# Editing a nanobody against RuvC

The target is the bacterial crossover junction endodeoxyribonuclease RuvC.

Target sequence: MIVMGIDPSTITTGYGIVTYEGNKILPVDFGVIRTNTAQALPSRLLTIFESMSLLIDRFHPDEIAVEEIFQARNAQMALKLGQARGVVILASALKDISTAEYSPREVKLAVVGYGNASKEQVRRMIRDLLSIHKERMEYDAADALAVAVCHCHRVGMRQRMSQ

Starting nanobody, numbered sequentially along the chain: QVQLVESGGGMVQPGGSLRLSCAASGFNFSARAMSWVRRAPGKGPEWVSTINGNGDITSYADSVKGRFTISRDNAKNTLYLQMNSLKPEDTALYYCARIYYGPKDIGIGHWGQGTQVTVSS

Modelled complex:
Amino acid sequence: MIVMGIDPSTITTGYGIVTYEGNKILPVDFGVIRTNTAQALPSRLLTIFESMSLLIDRFHPDEIAVEEIFQARNAQMALKLGQARGVVILASALKDISTAEYSPREVKLAVVGYGNASKEQVRRMIRDLLSIHKERMEYDAADALAVAVCHCHRVGMRQRMSQ
Amino acid sequence: QVQLVESGGGMVQPGGSLRLSCAASGFNFSARAMSWVRRAPGKGPEWVSTINGNGDITSYADSVKGRFTISRDNAKNTLYLQMNSLKPEDTALYYCARIYYGPKDIGIGHWGQGTQVTVSS
Repeated sequence: MIVMGIDPSTITTGYGIVTYEGNKILPVDFGVIRTNTAQALPSRLLTIFESMSLLIDRFHPDEIAVEEIFQARNAQMALKLGQARGVVILASALKDISTAEYSPREVKLAVVGYGNASKEQVRRMIRDLLSIHKERMEYDAADALAVAVCHCHRVGMRQRMSQ
Repeated sequence: QVQLVESGGGMVQPGGSLRLSCAASGFNFSARAMSWVRRAPGKGPEWVSTINGNGDITSYADSVKGRFTISRDNAKNTLYLQMNSLKPEDTALYYCARIYYGPKDIGIGHWGQGTQVTVSS
């Protein structure tokens, strides 16, 4: 099973791709979708949408996991995050890929073991869990990998419970 | 109006290299993903490669992977395809295309007149 995790933003959207087989999680790729902040929001959303479509076509994820909007600094930031997140969900729906949503607290608990971990703690744990020691990893990419790992754990739990 | 003008085609021997260019105008080039598509004699269109608007996410058809490199210069509104280790099977009319997203389709919405690439001994 191929899982793509997404950390949406109108500026830098993180993506992380893993395989989940036999309770093993292995990294495939990670990075960020960058937009040009000198361009208007519609153009930035279009870049996110088309980049998502390209990633889906390249990696063929079976499922996509997206971080929920839970803690925004203000209402305008929450609206922009919602717009970026909506574009990600739309791209997934167009390709008939189901999406799952996870709160930041759920993601941190799944990766680090407690809900209030720092970004550096999350990135350090993702490097250890996935054996990614030499590659540069942006925080947004680490967060996206963490969303994917969180989803894999939830899939494993559901499979064991249904047996 | 959207215009896409390809150039850089020609005749080369097997193993040779060519660099295709596509001049784009009439739309926000740097916000849009762009593709190369080719049409071999007697065949339908074949997708070759796609690059996102920022230029940092790319994808290739298996038949060209490792030999072709897609790139773009957003300051010049120009798309490129570097073709190395060319084979007779690469002989085709090459089109620069802007991705179109229809209800069931992420296919090609606009494309140019094409540039001919011929690989023969």

All structures and binding effects here are computed, not measured, and may be mistaken.

## CDR1 and CDR2 along the target's helix

Problem: Assume A31V+D56S is introduced into the starting template. Is binding predicted to drop?

Solution: Yes, it is predicted to drop. In CDR1, Val31 keeps alanine's contact with target Ser43 and backbone hydrogen bond to Thr47, and also reaches Gln39. In CDR2, Ser56 gives up aspartate's faint contact with target Arg34. Binder Asn28 loses its hydrogen bond to target Ser43, and binder Asn52 its packing against target Ser51, which may outweigh the gain.

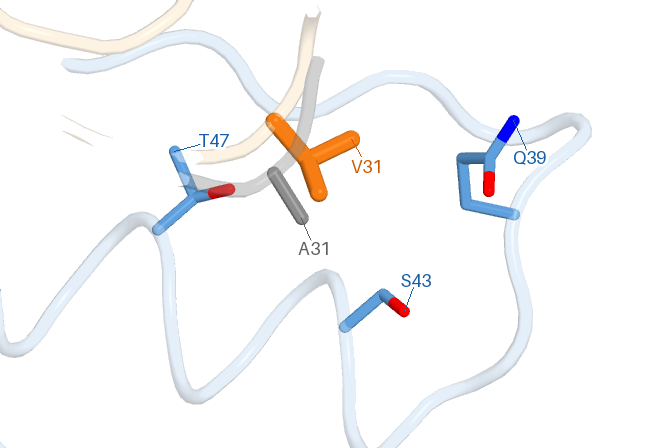
A31V beside target Gln39, Ser43 and Thr47, with the old side chain gray, the new one orange and target residues blue. These views use one predicted model apiece and draw its polar contacts as dashes; the discussion ignores those that don't recur across predictions.

Problem: Does the N52L+D56Q+T58Q+I106Y mutant gain or lose affinity?

Solution: It loses a great deal of predicted affinity and cannot be placed reliably on the target. In the template, Asn52 hydrogen-bonds to target Ser51, and Thr58 makes a backbone bond to target Arg58, while binder Asp56 and Ile106 make little or no contact. Leucine cannot replace asparagine's polar group, one possible cause among four edits.

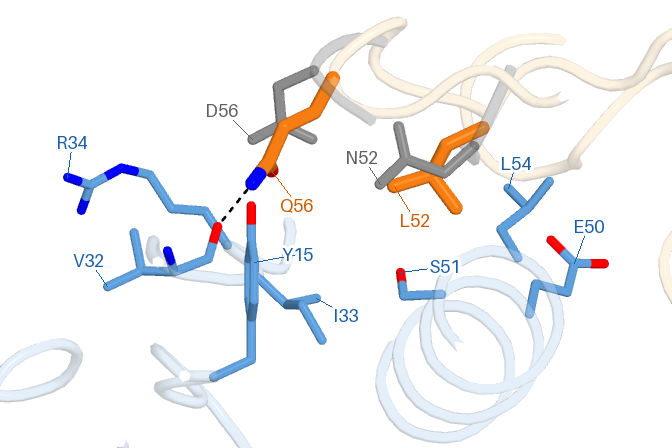
N52L+D56Q with target Tyr15, Val32, Arg34, Ser51 and Leu54.

Problem: Might you tell me if R32S+D56I makes this a weaker binder?

Solution: Yes, a far weaker one in the prediction, with no dependable bound structure. Binder Arg32 lies against target Leu46 and forms a salt bridge with Glu50. Serine has neither the reach nor the charge for this, although the hydrophobic replacement of peripheral binder Asp56 may also matter.

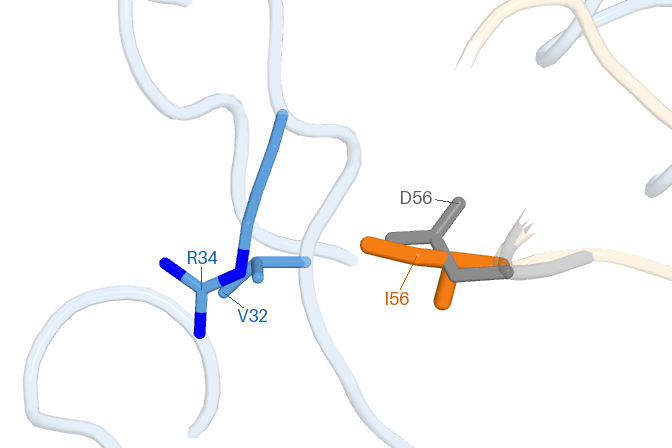
D56I overlaid on the template's pose, near target Val32 and Arg34.

Problem: If A33K+T58E is adopted, is it worth keeping for binding?

Solution: No, predicted binding declines sharply, and the binding mode becomes uncertain. Binder Ala33 sits against target Glu50 and makes a backbone hydrogen bond to it. Lysine and glutamate look like charge partners for target Glu50 and Arg58, but lysine may be too long for so close an approach.

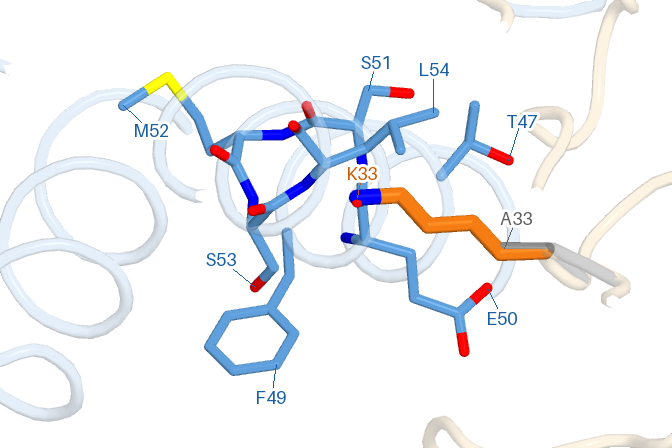
A33K overlaid on the template's pose, among target Thr47, Glu50, Ser51 and Leu54.

Problem: Assume R32N+P103V is introduced. Is binding predicted to drop?

Solution: Yes, it is predicted to drop steeply, leaving no trustworthy pose. Pro103 in CDR3 has no stable target contact in this template, so suspicion falls on binder Arg32. Short, neutral asparagine cannot maintain its salt bridge to target Glu50.

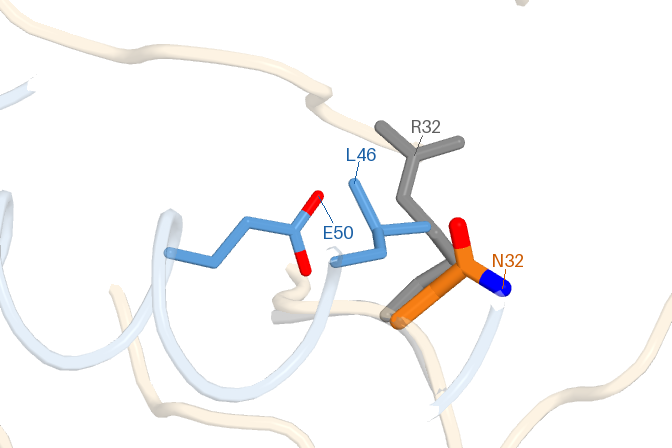
R32N with target Leu46 and Glu50.

## The rim of the interface

Problem: Does the I51W+Y101V mutant gain or lose affinity?

Solution: It is predicted to lose heavily, and its placement is unresolved. Binder Ile51 only grazes target Leu54, while binder Tyr101 rests on target Ser53. Tryptophan may distort the base of CDR2, and valine may fall short of the helix.

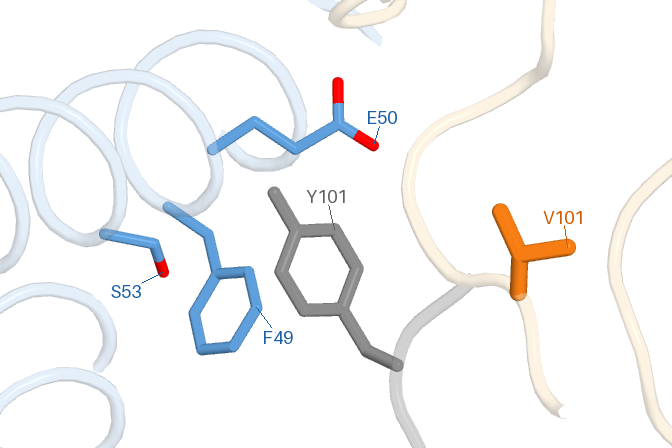
Y101V overlaid on the template's pose, near target Phe49, Glu50 and Ser53.

Problem: Could you tell me if A31I+D56T weakens the binder?

Solution: Yes, it is predicted to be weaker, with no reliable pose to inspect. Binder Ala31 fits close to target Ser43 and Thr47, where branched isoleucine may be awkward. Threonine also removes the binder's negative charge near target Arg34, and the two effects cannot be separated.

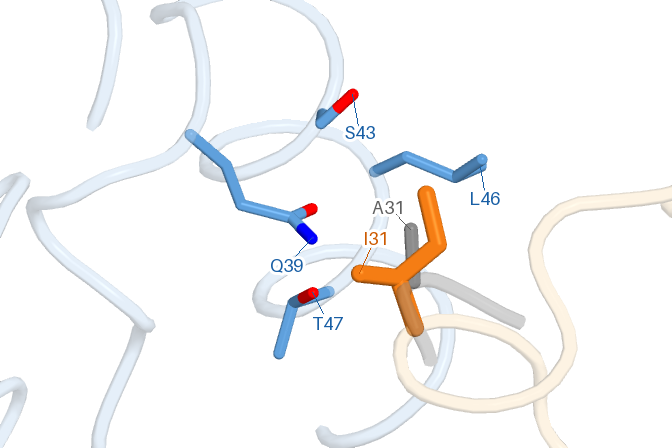
A31I with target Gln39, Ser43, Leu46 and Thr47.

Problem: If N54I+D56T+I99L+P103V is adopted, is it worth keeping?

Solution: No, predicted binding declines. Binder Ile54 leans on target Arg34 as asparagine does, but Thr56 no longer brushes that arginine. In CDR3, Leu99 still grazes target Glu50, and position 103 stays out of steady contact. Such small differences do not explain the decline.

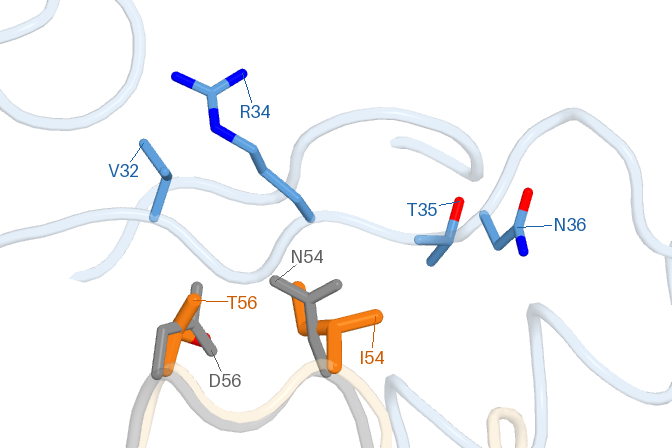
N54I+D56T with target Val32, Arg34, Thr35 and Asn36.

Problem: Assume S30Y+A31V+N54E+S59E is introduced. Is binding predicted to drop?

Solution: Yes, a large drop is predicted, and no convincing complex emerges. Binder Asn54 and Ser59 lie against target Arg34 and Arg58, so glutamates might seem suitable. However, binder Ser30 hydrogen-bonds to target Gln39, and enlarging both that serine and neighboring Ala31 may crowd CDR1.

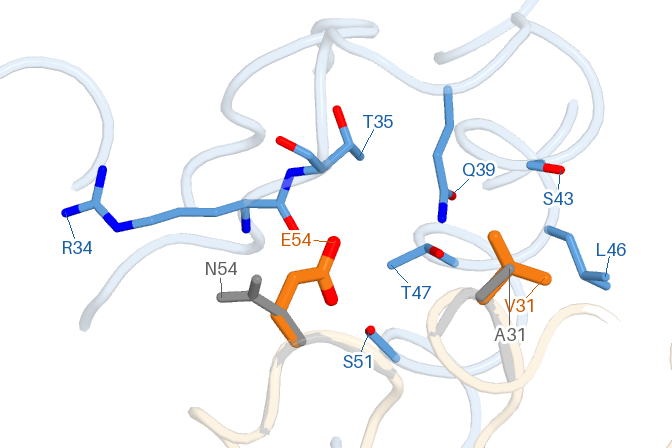
A31V+N54E overlaid on the template's pose, with target Arg34, Gln39, Ser43 and Thr47.

## The helix face from Glu50 to Arg58

Problem: Does the A33L+Y100L mutant gain or lose affinity?

Solution: It gains predicted affinity and becomes the template. Binder Leu33 keeps alanine's backbone bond and packing with target Glu50 and extends to Leu54. Binder Leu100 just brushes Glu50, where tyrosine has no steady contact. Binder Ile57 also gains contact with target Tyr15, and binder Pro103 with target Leu54. Better burial of that hydrophobic leucine is a plausible reason, though neither edit is tested alone.

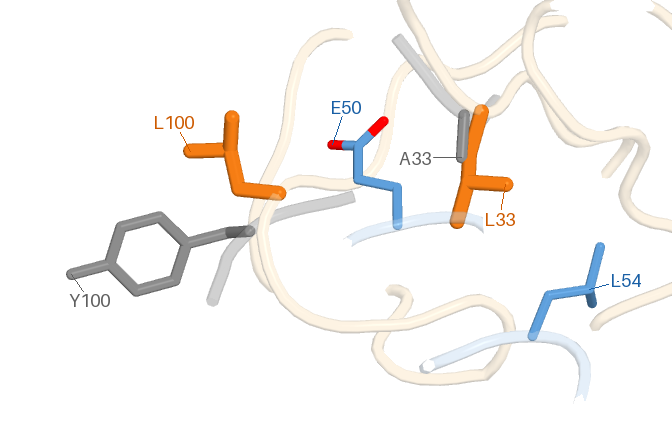
A33L+Y100L with target Glu50 and Leu54.

Problem: Might you tell me if R32W+L33F makes this a weaker binder?

Solution: Yes, it is predicted to be much weaker, without a credible pose. Tryptophan removes the salt bridge from binder Arg32 to target Glu50. Rigid phenylalanine may also overfill the space that binder Leu33 occupies between target Glu50 and Leu54.

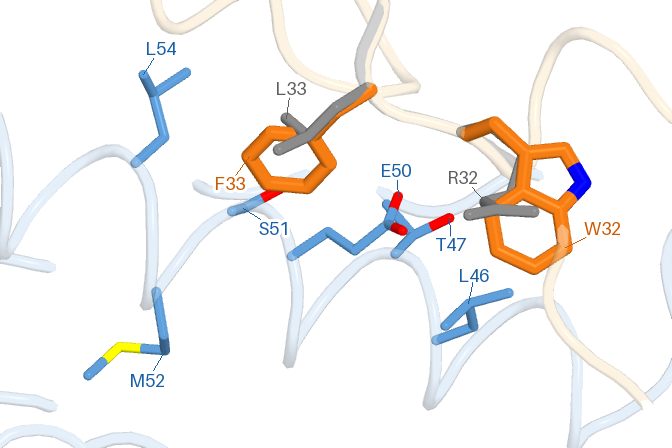
R32W+L33F overlaid on the template's pose, with target Leu46, Glu50 and Leu54.

Problem: If S59W+P103M is adopted, is it worth keeping?

Solution: Not especially; predicted binding barely changes, so the template stays. Binder Trp59 spreads across target Leu54, Asp57 and Arg58, where serine meets only Arg58, and binder Asp56 gains a salt bridge to target Arg34. However, binder Met103 loses proline's contacts with target Leu54 and Asp57, and binder Asn52 its packing against target Ser51. The gains and losses may cancel.

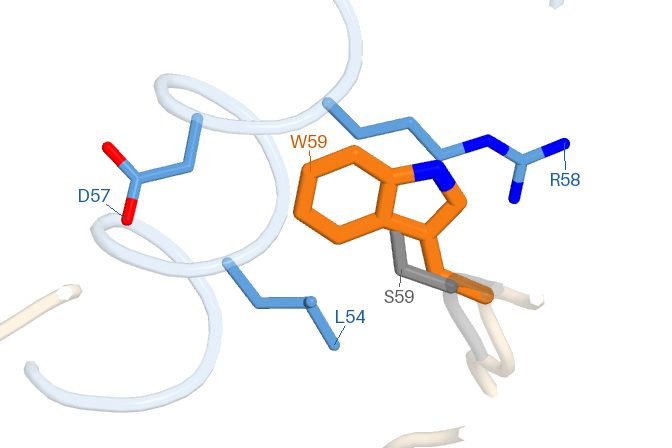
S59W with target Leu54, Asp57 and Arg58.

Problem: Assume A31T+L33Y+N52M+P103Y is introduced. Is binding predicted to drop?

Solution: Yes, it is predicted to fall sharply, and the binder's position is uncertain. All four original residues meet the target helix: Ala31 at Ser43 and Thr47, Leu33 at Glu50 and Leu54, Asn52 at Ser51, and Pro103 at Leu54 and Asp57. Larger replacements may push the surfaces apart, and methionine is a poor substitute for a hydrogen-bonding amide.

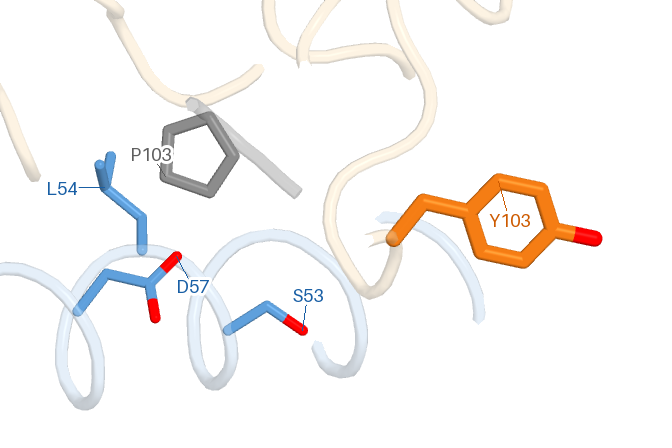
P103Y overlaid on the template's pose, with target Ser53, Leu54 and Asp57.

Problem: Does the S30Y+R32K+I51W+S59E mutant gain or lose affinity?

Solution: It loses much of its predicted affinity, and its contacts cannot be assigned. Lysine keeps the charge of binder Arg32 but may not reproduce its fit against target Leu46 and Glu50. The other edits, near target Gln39, Leu54 and Arg58, each appear in an earlier mutant with a large predicted loss, so lysine cannot be singled out.

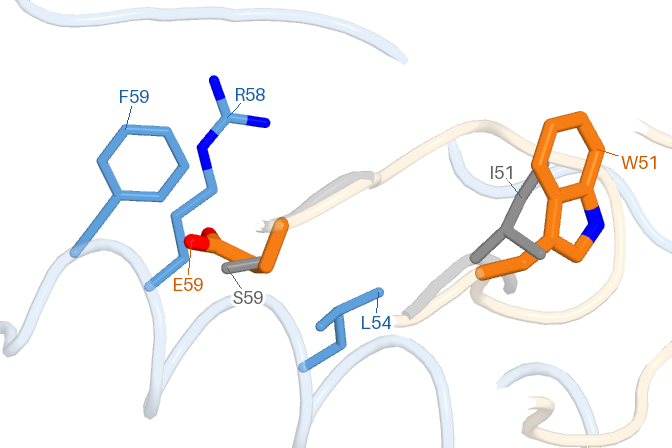
I51W+S59E overlaid on the template's pose, with target Leu54, Arg58 and Phe59.

## CDR3 and the edge near target Arg34

Problem: Could you tell me if I99L+Y101R weakens the binder?

Solution: No, it is in fact predicted to be stronger, and this mutant becomes the template. Binder Leu99 loses isoleucine's light touch on target Glu50, and position 101 has no stable contact before or after. Elsewhere, binder Asp56 gains packing and a salt bridge with target Arg34. The benefit may be indirect, perhaps through the shape of CDR3.

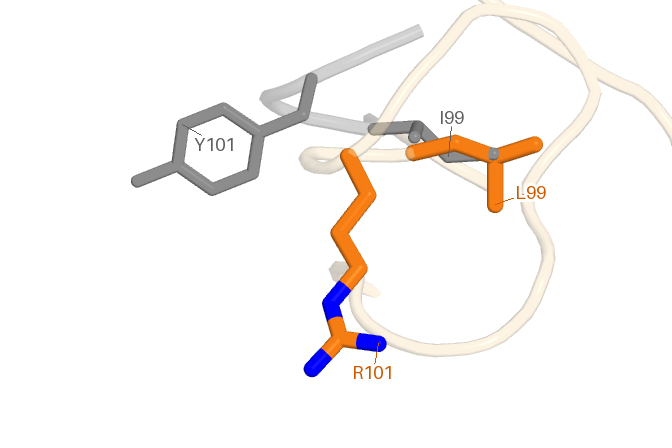
I99L+Y101R, with no target residue close enough to draw.

Problem: If A31V+N54Q is adopted, is it worth keeping?

Solution: Not especially; predicted binding is about level, and the template stays. Binder Gln54 keeps asparagine's packing against target Arg34 and adds a hydrogen bond to its backbone, while binder Asp56 loses one. Binder Val31 trades alanine's hold on target Ser43 and Thr47 for glancing contacts. Binder Asn28 also loses its bond to target Ser43, and Asn52 its packing against target Ser51, with no evident net cost.

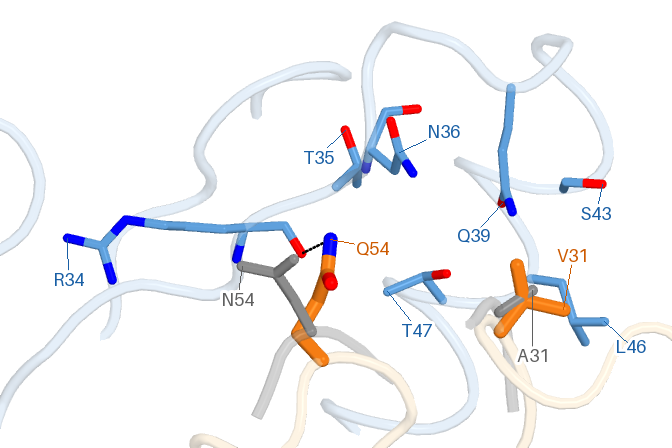
A31V+N54Q with target Arg34, Asn36, Gln39, Ser43 and Thr47.

Problem: Assume D56T+P103S is introduced. Is binding predicted to drop?

Solution: Yes, it is predicted to drop. Binder Thr56 forfeits aspartate's salt bridge, hydrogen bond and packing with target Arg34, and binder Asn54 loses its packing there too. Binder Ser103 still meets target Leu54 and hydrogen-bonds to Asp57, but lacks proline's packing against Ser53 and Asp57. The new bond probably cannot repay these losses.

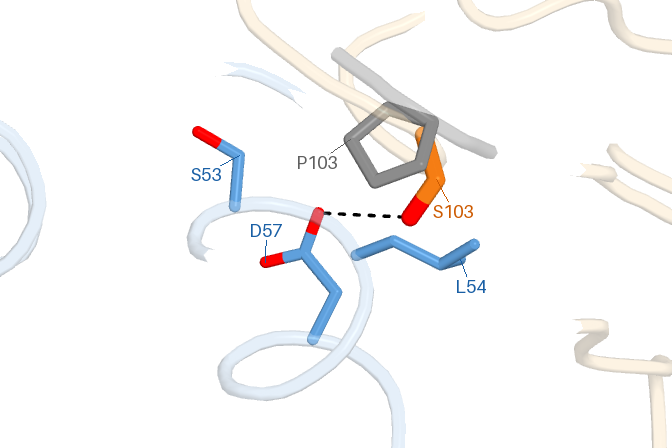
P103S with target Ser53, Leu54 and Asp57.

Problem: Does the A31V+N54Q+D56S+I108G mutant gain or lose affinity?

Solution: It gains predicted affinity and becomes the template. Binder Gln54 bonds to the backbone of target Arg34, while Ser56 gives up aspartate's grip on that residue. Binder Val31 again makes only glancing contacts, Asn28 loses its bond to target Ser43, and position 108 in CDR3 has no steady contact either way. Since A31V+N54Q alone is level, adding D56S+I108G makes the difference here, though the contacts do not show why.

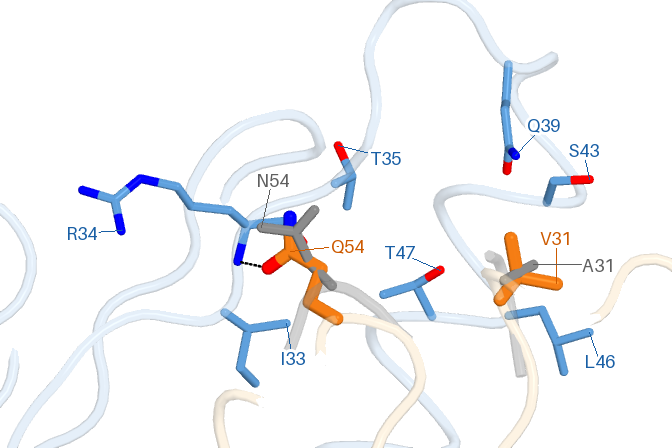
A31V+N54Q with target Ile33, Arg34, Gln39, Ser43 and Thr47.

## The whole interface

The best design carries A31V+A33L+N54Q+D56S+I99L+Y100L+Y101R+I108G and is predicted to bind far better than the start.

Final sequence: QVQLVESGGGMVQPGGSLRLSCAASGFNFSVRLMSWVRRAPGKGPEWVSTINGQGSITSYADSVKGRFTISRDNAKNTLYLQMNSLKPEDTALYYCARLLRGPKDIGGGHWGQGTQVTVSS

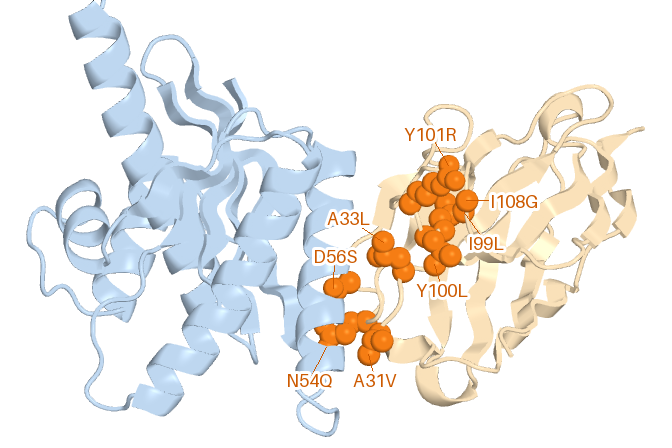
The final complex, with the target pale blue, the binder pale orange and side chains that differ from the start as orange spheres.

The predictions favor a binder that covers the target helix from Leu46 to Arg58. Binder Arg32 supplies a long, positive partner for target Glu50, and every mutant replacing it fares far worse, though always alongside other edits. Moderately sized nonpolar side chains at binder Leu33, Ile57 and Pro103, helped by Thr50, surround target Leu54.

Around this center, the favored contacts are polar: binder Ser30 to target Gln39, Asn52 to target Ser51, Gln54 to the backbone of target Arg34, the Thr58 backbone to target Arg58, and Lys104 to the backbone of target Asp57. Binder positions 31 and 56 depend on context, since A31V+D56S lowers predicted binding at the start yet belongs to the best design. CDR3 residues with little direct contact also deserve attention, as every improvement includes an edit to one.

The predictions disfavor combinations that remove binder Arg32 or Asn52, put lysine or an aromatic ring at position 33, or include Tyr30, Trp51 or Glu59.